# Predicted contacts between a nanobody and the DNA-binding response regulator ColR

At the centre of this site is a leucine, held in a short loop between two strands of the target, and the nanobody reaches it with several side chains at once. The target is ColR, a bacterial response regulator that binds DNA; the chain modelled here may be only one of its domains. Every structure and every binding effect below is computed, and none has been measured.

Target sequence, ColR: MQVADLVYDLDTLEVTREGRMLKLNPVGLKLLAVLMQKSPHVLRREILEEALWGDDCPDSDSLRSHVHQLRQVIDKPFGKPLLQTVHGVGYRLAEGRDGV

Starting nanobody sequence: QVKLEESGGGLVQAGGSLRLSCAASGRTFGILVMGWFRQTPGKERELVAAIITVTGYTHYADSVKGRFTISRDNAKSTVYLQMNSLKPEDTAVYYCAAGYDTNRWDYWGPGTQVTVSS

In silico complex, binder last:
Amino acid sequence: MQVADLVYDLDTLEVTREGRMLKLNPVGLKLLAVLMQKSPHVLRREILEEALWGDDCPDSDSLRSHVHQLRQVIDKPFGKPLLQTVHGVGYRLAEGRDGV
Amino acid sequence: QVKLEESGGGLVQAGGSLRLSCAASGRTFGILVMGWFRQTPGKERELVAAIITVTGYTHYADSVKGRFTISRDNAKSTVYLQMNSLKPEDTAVYYCAAGYDTNRWDYWGPGTQVTVSS
């Protein structure tokens, strides 16, 4: 799977960006896989929570915490952010800004 | 923590079909990806097909595209490989594999032999 320069290689299960291998925890990998498959669509919080934990979501801040951790790995070391918050709606993985 | 068992291998004539099954047991909720590899003697294992468990996204090697189909039974943590239009070059030991952690296939089944005669 690929979104811009972010690659999840299913032959090796390696996640790379700009040729740099990224290390993710199991929850981070699930979150990334869901976001990558549905890119560039916005996924609502409840859809992401269901995918990650089913009916057993730990608390209301757990998704936000894991989104933050995922950003630290896939976005913060790089020049262009891919993980976007759509306020009041949810999250998406997409390249670029529409500038507007 | 995860155990994988393959079934459905055997001998088949060229042009025939087989369906492989892989049953996963143990901590199966945490499995991120399941797949099928194959290996012939003297060669490295190659990925045949993979499925991302949470999304159902599928990936195939070019050599099997259009002939093989990976699918998953969500209720049983079972993965299938439907192999159609089999060729002698598909002869190999087929391994079920699962990825639980980043950057590797963590769990492997013992393998099942598929032999395609001409």
């Amino acid at each position: 799977m690929q979104v811009a320069d972010l690659v999840y290689d299913l032959d090796t299960l390696e996640v790379t960006r700009e040729g740099r291998m990224l290390k993710l925890n199991p929850v981070g990998l699930k979150l990334l896989a869901v976001l990558m498959q549905k890119s560039p669509h916005v996924l609502r919080r409840e859809i992401l929570e269901e995918a990650l934990w089913g009916d057993d979501c730990p608390d209301s801040d757990s998704l936000r915490s894991h989104v933050h951790q995922l950003r630290q790995v896939i976005d913060k070391p790089f020049g262009k952010p891919l993980l976007q918050t759509v306020h009041g709606v949810g999250y998406r993985l997409a390249e670029g800004r529409d500038g507007v | 923590q995860v155990k994988l068992e393959e079934s459905g291998g055997g001998l088949v004539q060229a042009g025939g079909s087989l369906r492989l099954s892989c049953a996963a047991s143990g901590r199966t909720f945490g499995i991120l990806v399941m797949g099928w590899f194959r290996q012939t003697p003297g060669k490295e294992r190659e990925l045949v097909a993979a499925i991302i468990t949470v999304t159902g996204y599928t990936h195939y090697a070019d050599s099997v595209k259009g002939r093989f189909t990976i699918s998953r039974d969500n209720a049983k943590s079972t993965v299938y490989l439907q192999m159609n239009s089999l060729k002698p070059e598909d002869t190999a030991v087929y391994y079920c594999a699962a990825g639980y952690d980043t950057n590797r296939w963590d769990y492997w089944g013992p393998g099942t032999q598929v032999t395609v005669s001409s």

The leucine is L10 of the target. In the starting design, I52, Y57 and H59 of the binder all pack on it. Around it the target offers a mostly greasy surface, with M1, L13, A33 and V34, edged by the polar or charged D11, K30 and Q37. CDR1 and CDR2 cover much of this patch. From CDR3, W105 packs on L13 and its side chain hydrogen-bonds to the backbone of D11. Binder residues are numbered sequentially along the chain, not by an antibody scheme.

## The CDR2 centre, over L10 and the A33 helix

The first variant carries V33→A/I52→L. In the starting design, V33 in CDR1 packs on target L13, while I52 in CDR2 packs on M1, L10 and A33. The pair is a better predicted binder than the start and becomes the incumbent. A33 of the binder still packs on L13, but L52 keeps only L10. The listed contacts shrink, so they do not explain the gain.

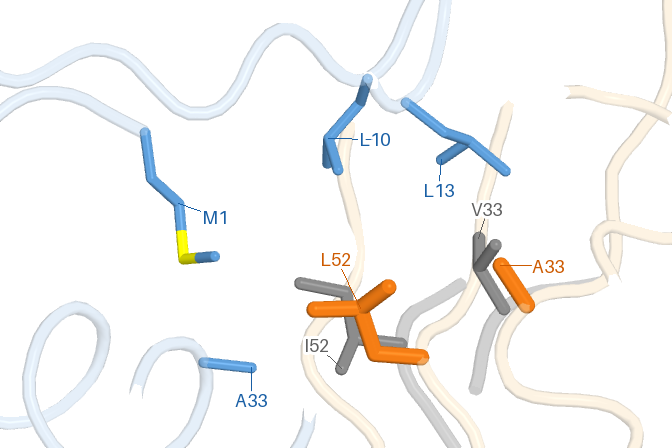
Close-up of V33→A/I52→L near target residues M1, L10, L13 and A33, with the old side chains gray, the new ones orange and the target's residues blue. These views use one predicted model apiece and draw its polar contacts as dashes; a bond that most other predictions lack is treated as absent in the text.

The next variant makes one edit, L52→F, where the leucine packs on L10. Computed binding goes down, and L52 stays. The phenylalanine touches far more of the target, packing on M1, Y8, L10, A33 and Q37, while neighbouring V54 loses its packing on K30. The larger aromatic ring may disturb its surroundings; wider contact alone does not bring a predicted gain here.

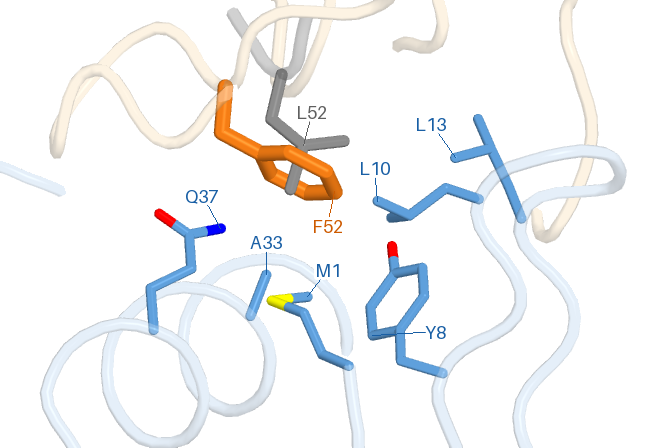
Close-up of L52→F near target residues M1, Y8, L10, A33 and Q37.

V54→H/T55→I changes two neighbours in CDR2. V54 packs on K30, V34 and A51; T55 packs on V34 and Q37 and hydrogen-bonds to Q37. The modelled interaction gets stronger, and both edits are carried forward. The H54 side chain hydrogen-bonds to the backbone of K30 and packs on that residue, while I55 packs on A33, V34 and Q37. A greasy isoleucine plausibly suits A33 and V34, but the two edits' shares cannot be separated.

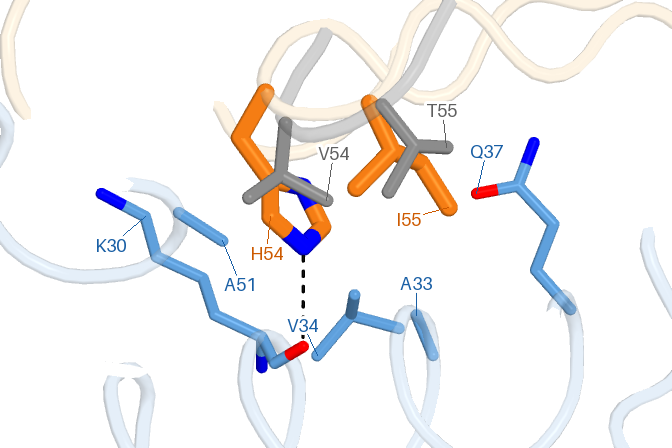
Close-up of V54→H/T55→I near target residues K30, A33, V34, Q37 and A51.

L52→I/T102→V pairs the CDR2 centre with CDR3. L52 packs on L10, and T102 has no steady contact with the target. The variant is predicted to destabilize the complex strongly, so the incumbent stands. No reliable placement of the binder emerges, which leaves no new contacts to interpret and no clear reason for so large a drop.

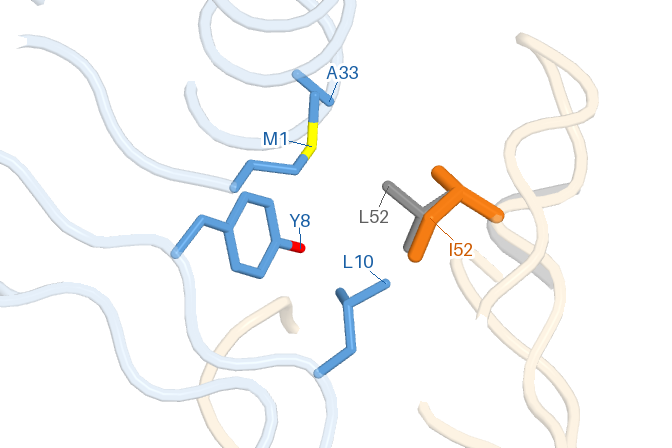
Close-up of L52→I, laid onto the earlier design's pose, near target residues M1, Y8, L10 and A33.

Another variant combines L52→N/I55→V/W105→Y. Here L52 packs on L10, and I55 on A33, V34 and Q37. W105 packs on T12 and L13, and its side chain hydrogen-bonds to the backbone of L10 and D11. The set is predicted to be highly deleterious and is dropped. The modelled interface is not dependable enough to read. A polar asparagine facing L10 is one plausible problem, but nothing here isolates it from the other two edits.

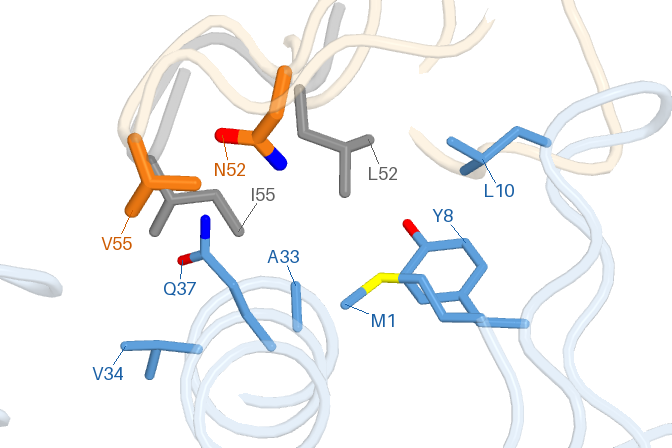
Close-up of L52→N/I55→V, laid onto the earlier design's pose, near target residues M1, L10, A33, V34 and Q37.

L52→I/D101→N/T102→V returns to isoleucine at the centre and adds an edit in CDR3. L52 packs on L10, D101 packs on P26, and T102 still lacks a steady partner. Computed binding goes down by a large margin, and none of the three edits is kept. Again the predicted pose is too uncertain to yield contacts, and the cause stays open.

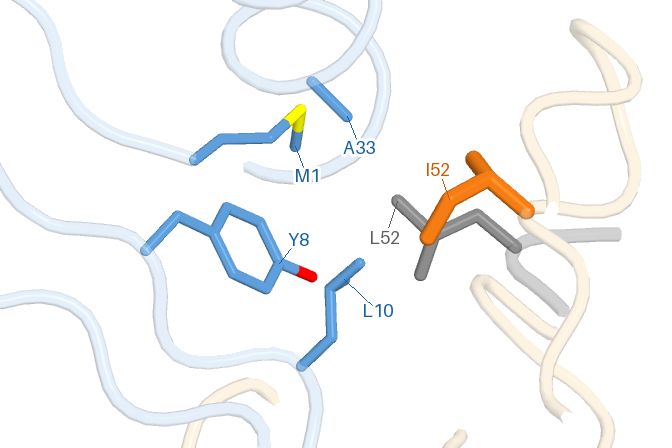
Close-up of L52→I near target residues M1, Y8, L10 and A33.

## CDR3 and CDR1 over L13

G99→V/T102→V stays within CDR3. G99 only grazes L13, and T102 has no steady contact. This is a much poorer predicted binder than the incumbent, which is unchanged. With no trustworthy pose, the model does not show whether either valine finds a partner, or why the pair fares so badly.

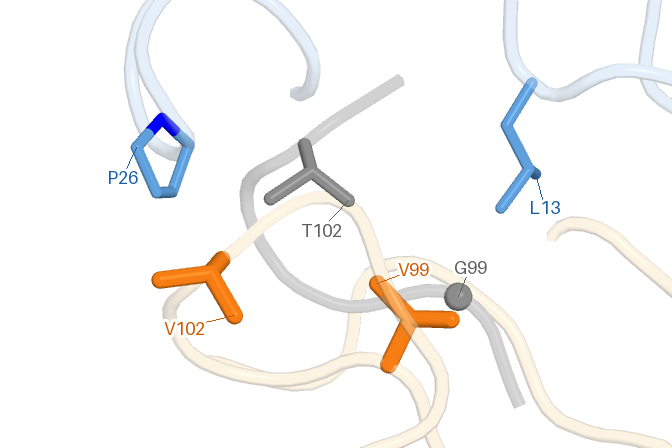
Close-up of G99→V/T102→V near target residues L13 and P26.

A33→F/W105→P acts on two binder residues that share L13. A33 packs on it; W105 packs on it and on T12, and also hydrogen-bonds through its side chain to the backbone of L10 and D11. The modelled interaction becomes far weaker, and both edits are discarded. The binder's position is again unresolved. Proline has neither tryptophan's aromatic ring nor its hydrogen-bonding side chain, which may contribute, though the bulky F33 could matter as well.

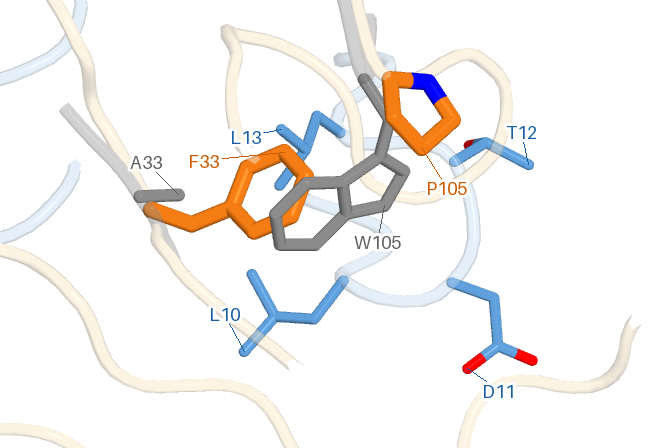
Close-up of A33→F/W105→P, laid onto the earlier design's pose, near target residues L10, D11, T12 and L13.

A33→V/L52→I puts back the starting residues at both positions, now beside H54 and I55. A33 packs on L13 and L52 on L10. The variant is predicted to be strongly deleterious, and the incumbent keeps A33 and L52. This agrees in direction with the first variant, where the reverse exchange is favored, but no confident interface is available to explain it.

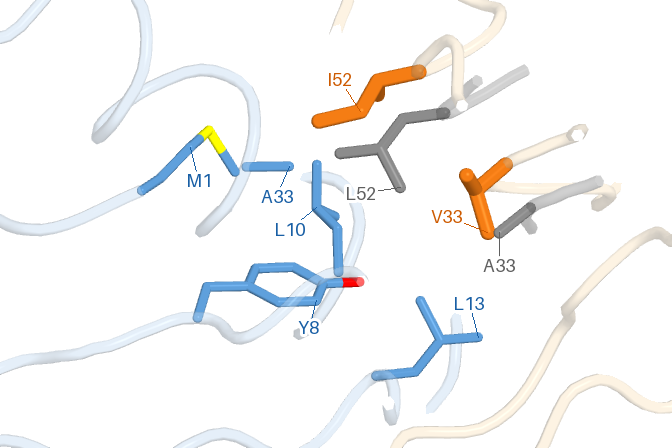
Close-up of A33→V/L52→I near target residues M1, Y8, L10, L13 and A33.

A33→V/G99→V edits CDR1 and CDR3 where both approach L13: A33 packs on it, and G99 merely grazes it. The pair is predicted to stabilize the complex and becomes the incumbent. The contact changes hands, with V99 packing on L13 and V33 now only brushing it. Elsewhere, I55 gains a hydrogen bond from its own backbone to Q37, and H59 packs on and hydrogen-bonds to D11. In exchange, L47 loses D11, D101 loses P26, and W105 loses its hydrogen bond to the backbone of L10. A greasy V99 against L13 is a plausible benefit, though V33 arrives with it.

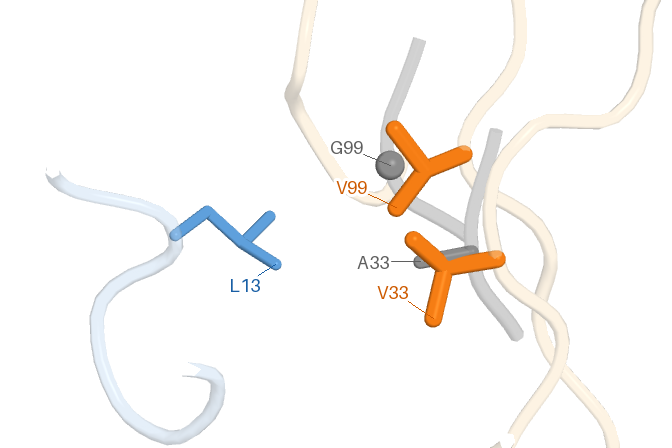
Close-up of A33→V/G99→V near target residue L13.

## The CDR1 edge

F29→K is a single edit in CDR1, where F29 packs on target W53. Computed binding goes up, and K29 is carried forward. The lysine gives up the tryptophan and forms a salt bridge with D56. Attraction between opposite charges is the likely reason.

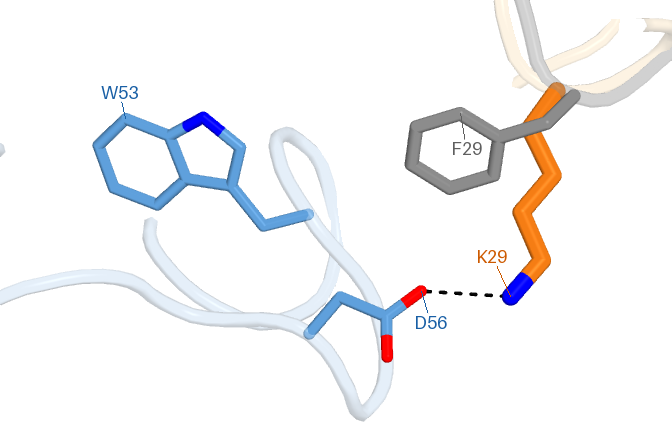
Close-up of F29→K near target residues W53 and D56.

I31→E/I55→F spans CDR1 and CDR2. I31 barely meets K30, while I55 packs on A33, V34 and Q37 and hydrogen-bonds to Q37 through its backbone. The result is a poorer predicted binder, and neither edit is kept. E31 finds no steady contact. F55 reaches K38 and L43 along with V34 and Q37, but no longer packs on A33. L47 regains D11, and L52 adds M1 and Q37, yet the K29 salt bridge with D56, the packing of L32 on P26 and the H54 hydrogen bond to K30 all disappear. Those losses may outweigh the added packing; which edit causes them is unclear.

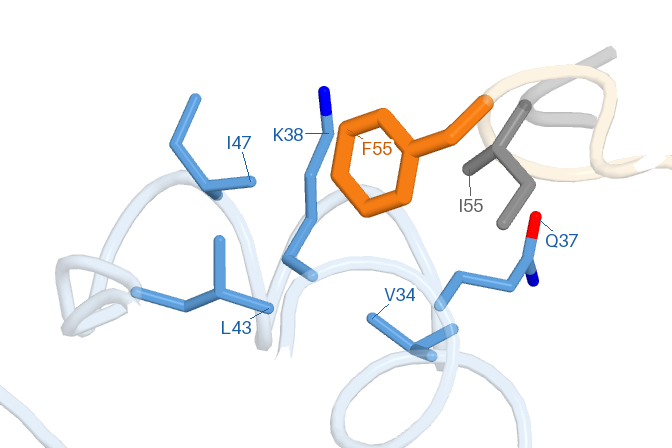
Close-up of I55→F, with the old binder laid onto the new pose, near target residues V34, Q37, K38 and L43.

## The CDR3 tip and its neighbours

T102→V now stands alone, at a position with no steady target contact. It is predicted to be neutral, and T102 remains in the incumbent. V102 does pack on N25, P26 and L29, so the valine gains a greasy footing without a computed benefit.

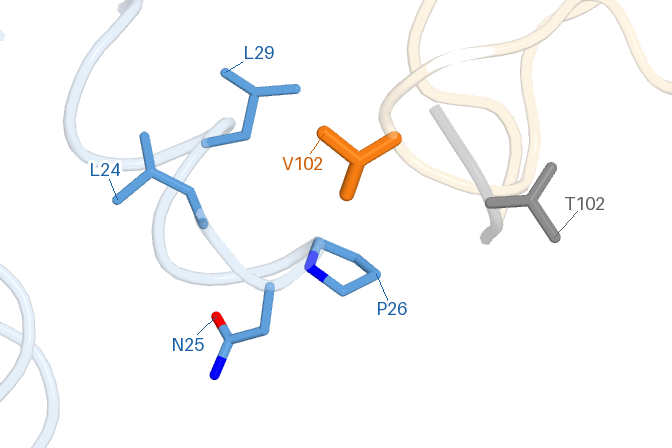
Close-up of T102→V, with the old binder laid onto the new pose, near target residues N25, P26 and L29.

L32→P/W105→F joins CDR1 to CDR3. L32 packs on P26 and K30, and W105 packs on L13. The complex is predicted to be greatly destabilized, so both original residues stay. P32 keeps K30 but loses P26, and F105 still packs on L13. Nearby, V99 loses L13, and N103 loses its side-chain hydrogen bond to the backbone of L13. This broader loss around L13 fits the drop, but neither edit can be singled out.

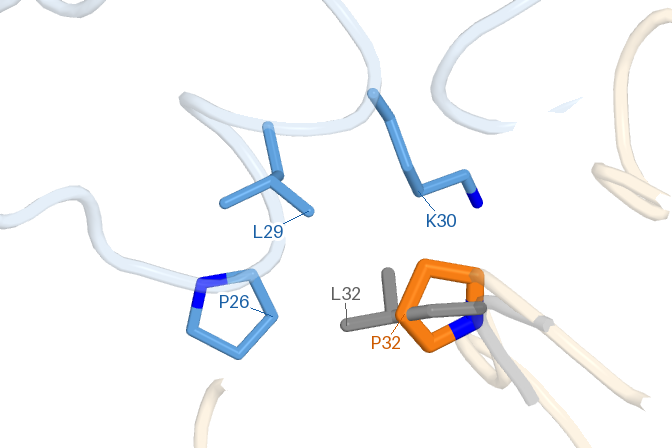
Close-up of L32→P near target residues P26, L29 and K30.

K29→H/D101→M/N103→G alters three positions. K29 holds the salt bridge with D56, D101 just touches P26, and N103 packs on L29 while its side chain hydrogen-bonds to the backbone of L13. Predicted binding falls sharply, and the incumbent is retained. No settled pose supports a contact-by-contact reading. Glycine has no side chain with which to replace the N103 hydrogen bond, a plausible part of the loss, but the three effects remain entangled.

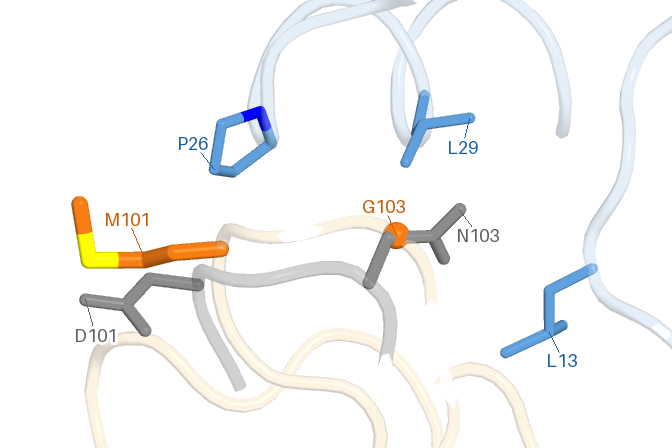
Close-up of D101→M/N103→G near target residues L13, P26 and L29.

L52→I/D101→N/T102→V appears again, this time on a binder that carries K29, V33 and V99. L52 packs on L10, D101 barely touches P26, and T102 has no steady contact. The modelled interaction gets stronger, and all three edits enter the incumbent. I52 packs on Y8, L10 and A33, V102 on N25, P26 and L29, and V33 gains L10; N101 has no steady contact, and N103 loses L29. The wider greasy contact of I52 may help. The same trio fares badly on the earlier background, so its predicted effect depends on the surrounding residues.

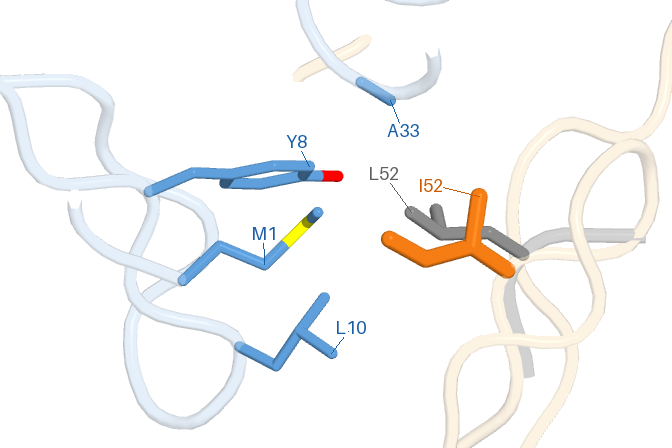
Close-up of L52→I near target residues M1, Y8, L10 and A33.

V99→S tests the CDR3 residue that packs on L13. Computed binding goes down, and V99 stays. S99 only skims L13. V33 moves its packing from L10 to L13, L47 regains D11, and the W105 side chain hydrogen-bonds to the backbone of D11, but K29 loses D56 and L32 loses P26. A small, polar serine is probably a weaker partner for L13 than valine.

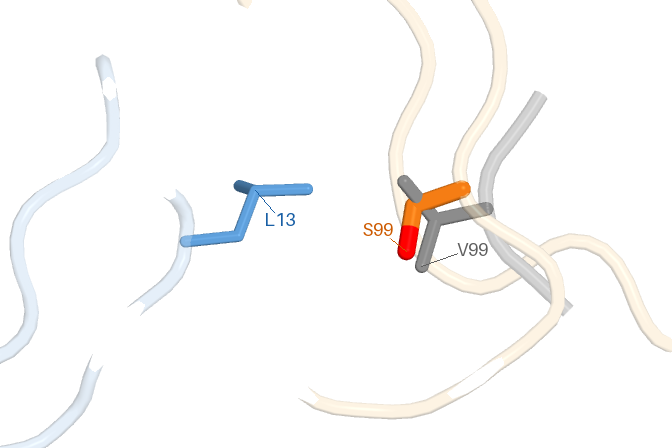
Close-up of V99→S near target residue L13.

## The complete interface

The best predicted design is therefore the incumbent with K29, V33, I52, H54, I55, V99, N101 and V102. Its computed binding is far better than the start's, and its modelled interface is confident. Positions 33 and 52 end with their starting residues, but in new surroundings.

Final nanobody sequence: QVKLEESGGGLVQAGGSLRLSCAASGRTKGILVMGWFRQTPGKERELVAAIITHIGYTHYADSVKGRFTISRDNAKSTVYLQMNSLKPEDTAVYYCAAVYNVNRWDYWGPGTQVTVSS

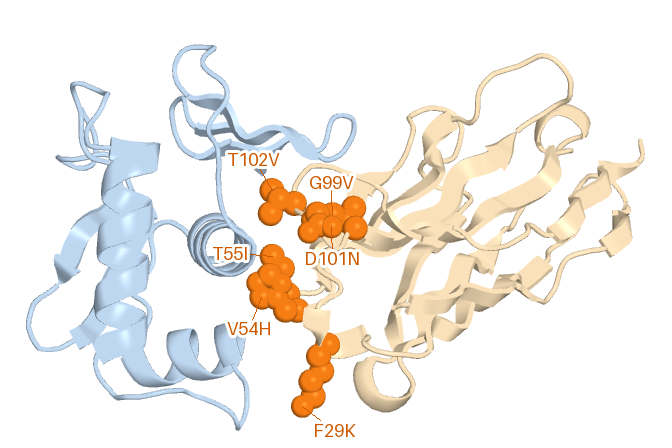
The whole final complex, with the target pale blue, the binder pale orange and the side chains that differ from the start shown as orange spheres.

## What this target wants from a binder

The predictions favor a greasy CDR2 centre over L10 and A33. Isoleucine or leucine can serve at position 52, depending on the residues around it, while phenylalanine is disfavored even though it touches more. Isoleucine at 55 suits A33, V34 and Q37, and histidine at 54 can hold the K30 backbone; these two arrive together, so their separate worth is unknown.

At L13, valine at 99 is favored over serine, and its benefit over glycine appears alongside V33. Position 33 accepts alanine or valine according to context. W105 is best left alone: tyrosine, proline and phenylalanine there all occur in much poorer predicted binders, though always with other edits. N103 and L32 deserve similar caution, for the same reason and with the same doubt.

At the CDR1 edge, a positively charged lysine at 29 pairs with D56, the clearest single-edit gain. Valine at 102 adds contact near P26 but is neutral alone, and asparagine at 101 is acceptable in the final setting without a steady contact of its own. The broader lesson is to judge an edit in its background, and not to take a larger contact area as a stronger predicted interaction.